A binder for this site on the gamma-glutamylcyclotransferase of Acidisoma has to meet several kinds of chemistry at once. Charged side chains lie beside aliphatic ones, and a tryptophan and tyrosines add broad aromatic faces. Covering the nonpolar parts is generally favorable, but polar groups that lose their water need new partners.

Target sequence: MLIFLYGSLRDPVLLGQIAGDPRLGRSLRPARLSGYARVHIGGWSARYASVVRQPGSLVEGFVARLTAPAKPRLIAYEGSSYEMHRVRALIDGQHRMVGIWMARAVTRRVWSDPTDLKRIRMERSSTRHA

Starting nanobody sequence: EVQLVESGGGLVQPGGSLRLSCAASGFTFSNYLMSWVRQAPGKGLEWVATIYLSSSIKDYVDSVKGRFTISRDNAKKSLYLQMNSLRAEDTAVYYCAKHPLGQHPPRIDYRGQGTLVTVSS

All structures and binding effects described here are computed, and none has been measured. Residues are numbered sequentially along each chain, without an antibody numbering scheme.

In the starting model, the binder's CDR2 loop lies against target S8 and the stretch from R10 to L14. Its CDR3 loop reaches target W44, S45, A46, Y48, Y77 and Y82, while framework residues L45 and W47 rest against target W44. Each mutant carries swaps in the binder and is compared with the reference, the best design up to that point.

## Mutant 1

With Y52W/D59P in CDR2, the modelled interface deteriorates sharply. In the reference, binder Y52 lies against target S8 and D11, and binder D59 forms a salt bridge with target R10. The mutant cannot be placed reliably on the target. Tryptophan needs more room than tyrosine, while proline removes the charge and constrains the backbone, so either swap could be responsible.

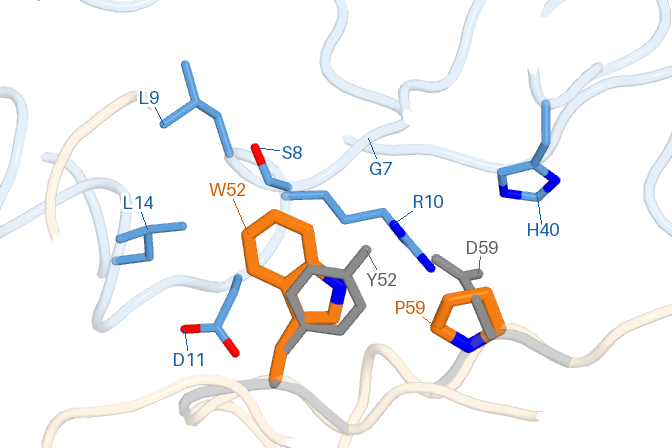
Y52W/D59P is laid onto the reference pose near target S8, R10 and D11, with old side chains gray, new ones orange and target residues blue. Here and below, any dashes link polar atoms that lie close in one sampled model; only those that persist from model to model count as bonds in the text.

## Mutant 2

The CDR3 mutant L101G/Q103N/R107A/D109S is predicted to bind much more weakly. Binder R107 rests on target A46, whereas A107 only grazes target S45 in a shifted pose. N103 sits more closely against target Y77, but G101 and S109 have no lasting contact. Shorter side chains and a flexible glycine may leave the loop poorly supported.

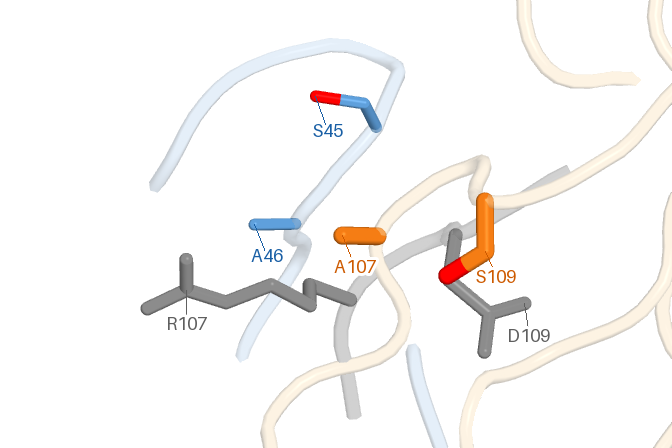
R107A/D109S is shown beside target S45 and A46.

## Mutant 3

Y52W/L53K/I57V/P105N, spanning CDR2 and CDR3, makes the modelled interface deteriorate severely. No dependable pose emerges. Binder L53 ordinarily covers target V13 and L14, a nonpolar patch that would seem ill suited to lysine. The other swaps also alter residues that touch the target, so the cause cannot be singled out.

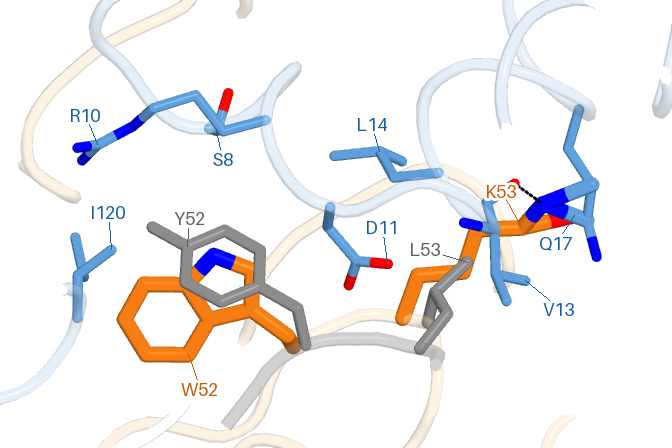
L53K/Y52W appears with target S8, D11, V13 and L14.

## Mutant 4

Y52F/R107F is predicted to bind more weakly. Binder F52 keeps the contacts with target S8 and D11 despite lacking a hydroxyl, and position 107 moves from target A46 to Y48. As the binder shifts, it gains contacts with target L14 and R47, but its S54 leaves target P12 and its I108 leaves target W44. The new packing apparently fails to repay these losses.

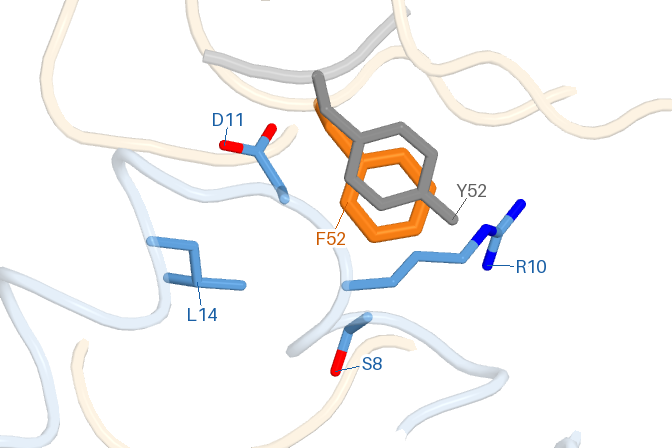
Y52F is shown among target S8, R10, D11 and L14.

## Mutant 5

The modelled interface deteriorates greatly with Y52R/S54T/L101S/G102S. The mutant's placement is uncertain, leaving only the old contacts as evidence. Arginine at binder position 52 might pair with target D11, but it removes a ring and brings positive charge near target R10. S54T also adds a branch to a residue that hydrogen-bonds to target D11, while the CDR3 swaps affect only glancing contacts.

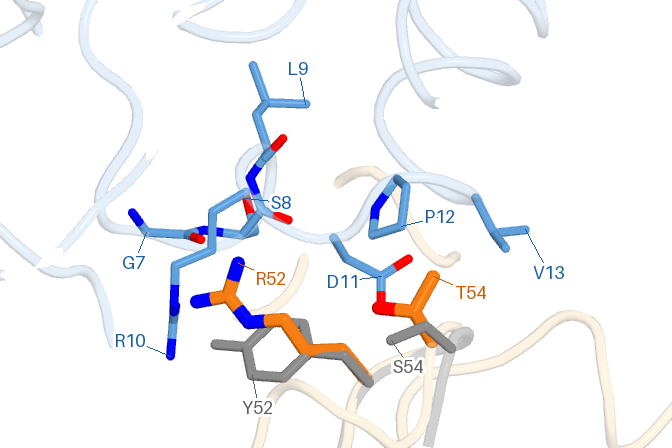
Y52R/S54T is overlaid on the reference pose near target S8, R10, D11 and P12.

## Mutant 6

For I57L/K58D/L101Q/R107M, the prediction is weaker binding. Binder L57 still lies against target R10 and D11, D58 loses a faint contact with target R10, and Q101 and M107 merely brush the surface. The pose moves, breaking a hydrogen bond from binder S54 to target D11 and the backbone bond between binder I108 and target S45. These indirect losses plausibly outweigh new packing on target L14 and Y48.

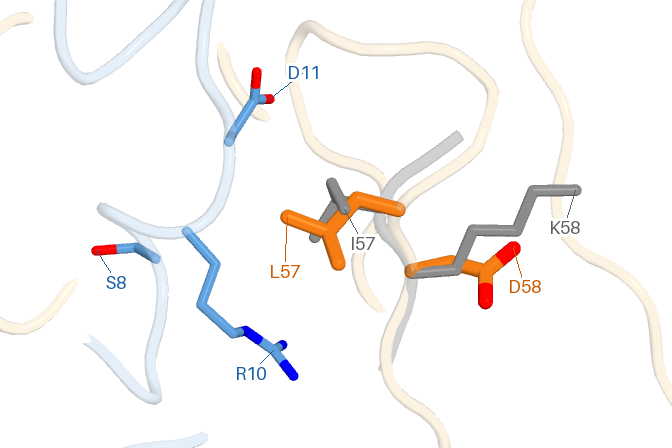
I57L/K58D is shown near target S8, R10 and D11, with the old binder laid onto the new pose.

## Mutant 7

Y52V/I57L is predicted to bind far more weakly, and the model finds no trustworthy placement. Leucine at binder position 57 is compatible with a defined pose in mutant 6, so suspicion falls on Y52V, although neither swap is tested alone. Valine is probably too short to cover target S8 and D11 as the tyrosine ring does.

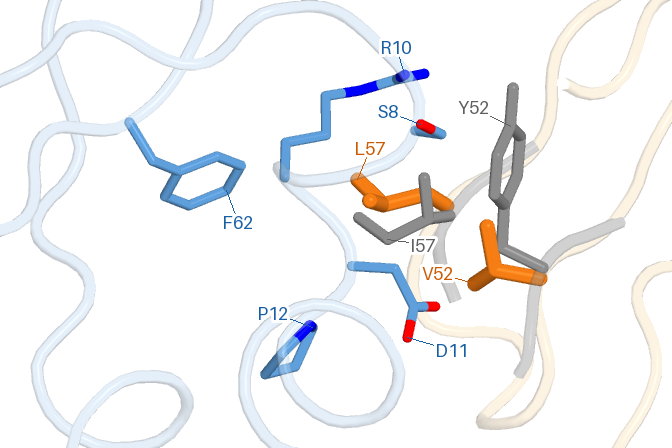
I57L/Y52V is superimposed on the reference pose beside target S8, R10 and D11.

## Mutant 8

After L53D/S54G in CDR2, the modelled interface deteriorates drastically. Binder L53 covers target V13 and L14 in the reference, and both L53 and S54 hydrogen-bond to target D11. The mutant has no reliable pose. Aspartate would put a negative charge beside a nonpolar patch and another carboxylate, while glycine removes the serine hydroxyl and may loosen the turn.

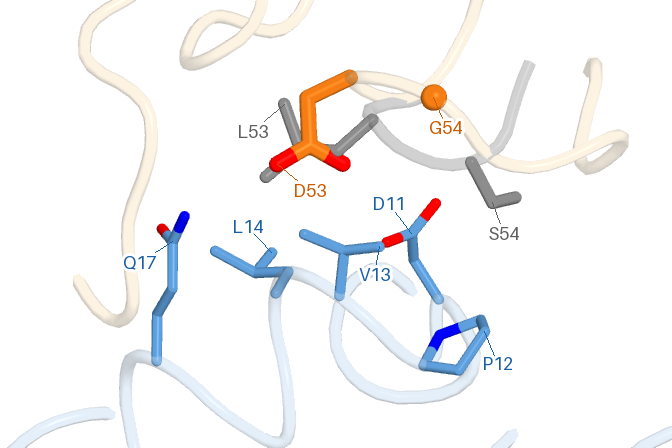
L53D/S54G is laid onto the reference pose near target D11, P12, V13 and L14.

## Mutant 9

Y52S/S54Y gives much weaker predicted binding, again without a well-defined complex. The swaps exchange a large residue and a small one within CDR2. The likely costs are a gap beside target S8 and crowding where the binder's serine had bonded to target D11. The loop keeps its composition, but each side chain now faces a different part of the target.

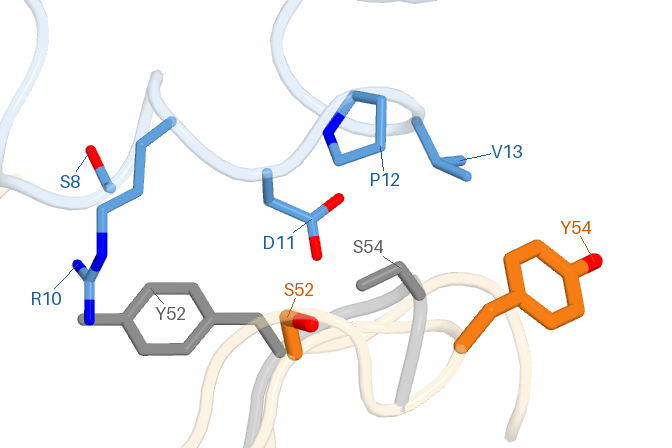
S54Y/Y52S is overlaid on the reference pose with target S8, D11 and P12.

## Mutant 10

With S56R/I57T in CDR2, the modelled interface improves. Threonine keeps isoleucine's branched shape and its contacts with target R10 and D11, and adds a hydrogen bond to D11. The pose adjusts, and binder K58 gains a backbone hydrogen bond to target R10. Binder R56, like the serine before it, makes no persistent contact, so I57T is the likelier contributor, though it is not isolated. Both swaps enter the reference.

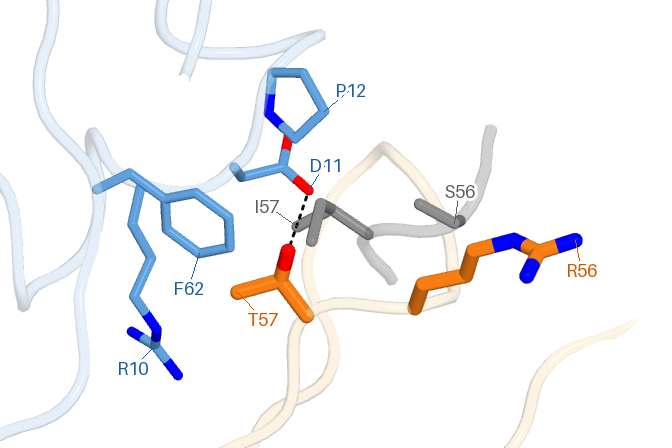
I57T/S56R appears beside target R10, D11 and P12.

## Mutant 11

Y52F/H104A/P105L/R107E is predicted to bind more weakly than the new reference. In a shifted pose, binder position 104 trades a hydrogen bond to target E78 for a backbone bond with target Y77. L105 extends to target S81 and Y82, and F52 retains the tyrosine's packing. E107 removes a positive charge near target R119 but loses contact with target A46. This mixed exchange does not clearly explain the decline.

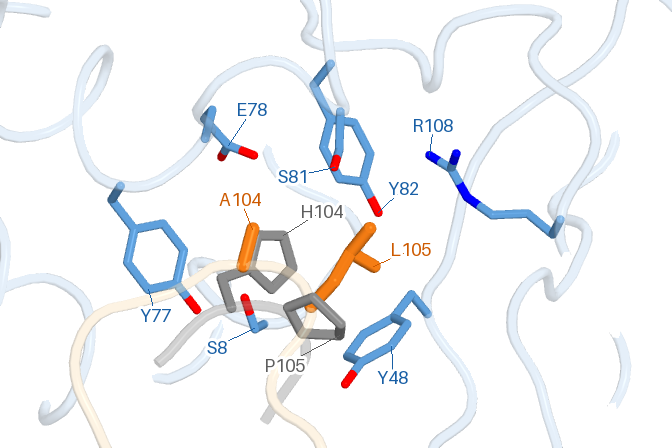
H104A/P105L is shown with target Y48, Y77, E78, S81 and Y82.

## Mutant 12

The swaps Y52F/D59I/G102A/Q103Y cause a steep deterioration of the modelled interface. The binder has no dependable position. Its D59 forms salt bridges with target R10 and R38 in the reference, which isoleucine cannot do. That loss is a plausible cause, although the larger CDR3 residues could also crowd target Y77.

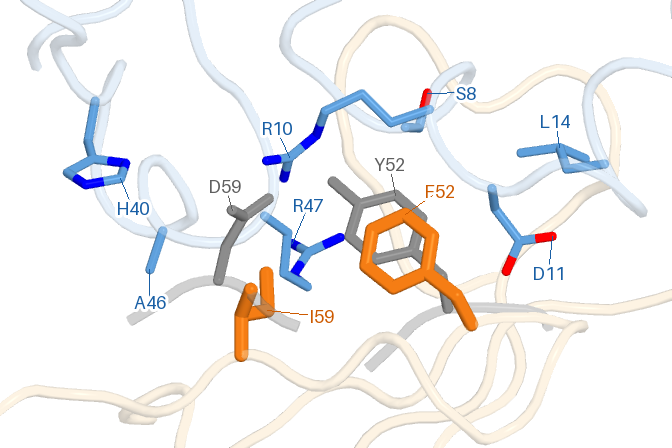
Y52F/D59I is drawn near target S8, R10, D11 and H40.

## Mutant 13

T57S/Q103L/R107K/I108L is predicted to bind much more weakly, and its pose is unresolved. Most of these swaps look conservative, and the old contacts offer no clear explanation. Binder T57, against target R10 and D11, and binder I108, against target W44, both lose a branch next to the backbone, which may help hold their loops in shape.

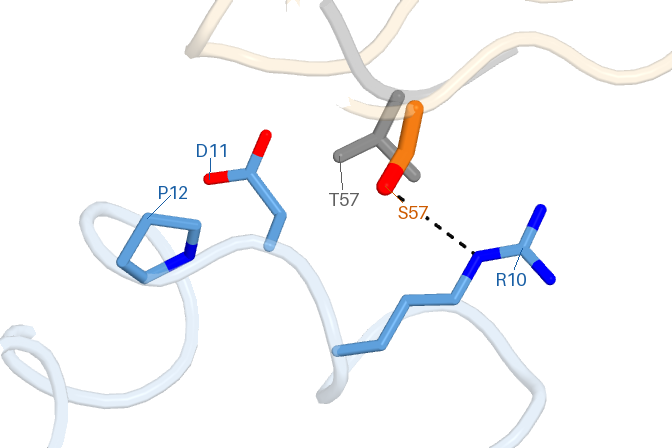
T57S is shown beside target R10, D11 and P12.

## Mutant 14

N31D/L33I/H104P/P106T, in CDR1 and CDR3, is predicted to bind more tightly. Binder T106 settles against target R47 and Y48, where proline had only skimmed that region. P104 stays on target Y77 but gives up the histidine's contacts with target E78 and Y82. D31 lightly meets target Q17, and I33 brushes target S8, L14 and Y77.

As the pose shifts, binder Q103 gains a backbone hydrogen bond to target Y77, and binder S54 reaches target V13. Relocating a proline may shape CDR3 for a closer fit, but no swap can be credited alone. All four are carried forward.

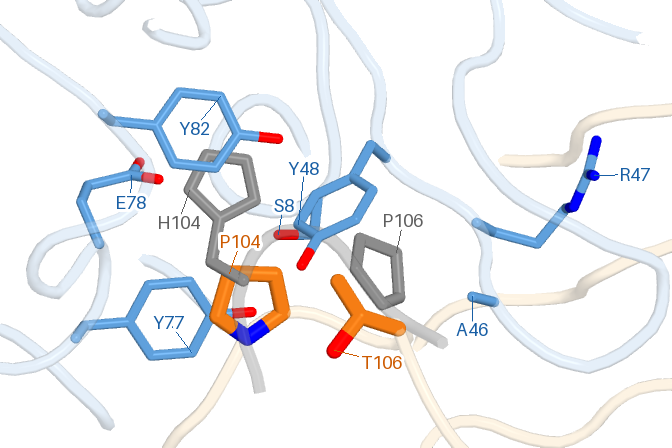
H104P/P106T appears among target R47, Y48, Y77, E78 and Y82.

## Mutant 15

The modelled interface deteriorates sharply with D31S/Y52F/S54T/T57E. Binder F52 and T54 preserve the earlier contacts, while E57 exchanges a hydrogen bond to target D11 for a salt bridge with target R10. S31 drifts from target Q17. In the altered pose, binder L53 gains a backbone bond to target D11 and Q103 loses its bond to target Y77. These contacts hardly explain so large a drop, though glutamate beside target D11 may be repelled.

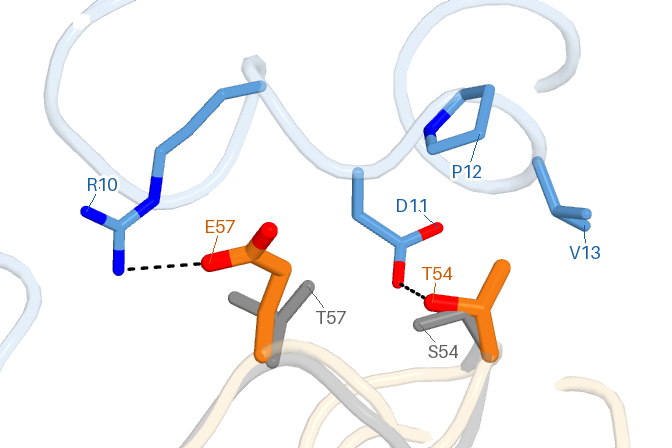
S54T/T57E is shown near target R10, D11, P12 and V13, with the old binder laid onto the new pose.

## Mutant 16

I33Y/T106V is predicted to bind far more weakly. Binder Y33 now rests on target L14, and V106 keeps the contacts with target R47 and Y48, so the contacts leave the result unexplained. The bulky CDR1 tyrosine may force the accompanying change of pose, or the threonine hydroxyl may help organize CDR3.

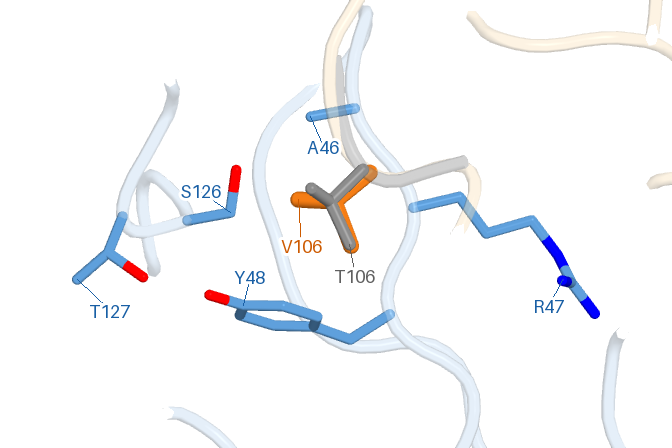
T106V is drawn beside target A46, R47 and Y48.

## Mutant 17

With S54L/T57R/D59E/P105Q, the modelled interface deteriorates severely, and no credible pose remains. The swaps at binder positions 54 and 57 remove the small hydroxyl residues around target D11 and bring an arginine close to target R10. E59 keeps its charge but changes its reach, and Q105 replaces a proline lying on target S8. Any of these could contribute.

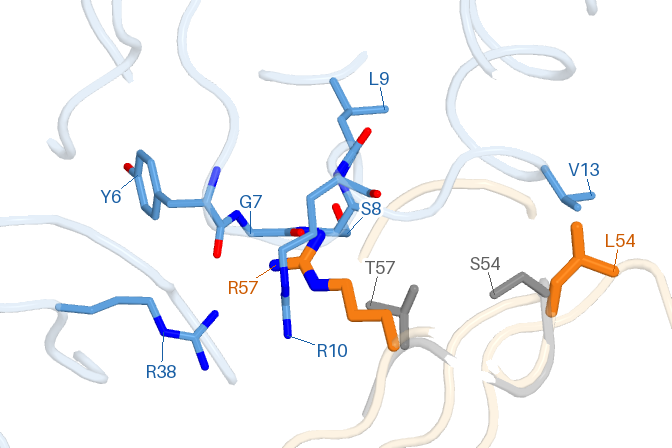
S54L/T57R is laid onto the reference pose near target S8, R10, V13 and R38.

## What the target asks of a binder

The best design is mutant 14, which carries N31D/L33I/S56R/I57T/H104P/P106T. It is predicted to bind much more tightly than the starting nanobody, and its interface is modelled with confidence.

Final sequence: EVQLVESGGGLVQPGGSLRLSCAASGFTFSDYIMSWVRQAPGKGLEWVATIYLSSRTKDYVDSVKGRFTISRDNAKKSLYLQMNSLRAEDTAVYYCAKHPLGQPPTRIDYRGQGTLVTVSS

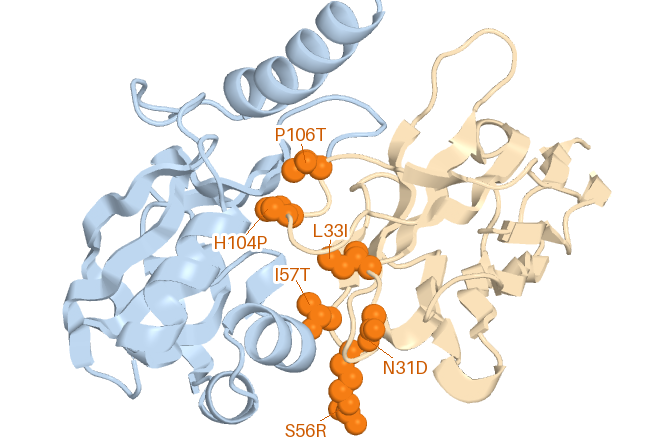
The final complex shows the target in pale blue and the binder in pale orange, with side chains that differ from the start as orange spheres.

The predictions favor a CDR2 closely matched to target R10 and D11. Small hydroxyl residues, binder S54 and T57, hydrogen-bond to target D11. Binder K58 makes a backbone bond to target R10, and binder D59 pairs with target R10 and R38. Beside this polar network, the binder's Y52 lays a ring against target S8 and D11, and its nonpolar L53 covers target V13 and L14.

In CDR3, the models prefer compact residues: P104 on target Y77, P105 on target S8 and T106 on target R47 and Y48, supported by a backbone bond from Q103 to target Y77. Framework L45 and W47 provide hydrophobic cover for target W44.

Because swaps are always combined, the cautions are inferences. The predictions argue against replacing binder Y52, even with phenylalanine, or binder D59. They also disfavor charge at positions 53 and 57 and bulk at 54 and perhaps 33. A new contact, even a salt bridge, has to be weighed against whatever is lost when the whole binder shifts.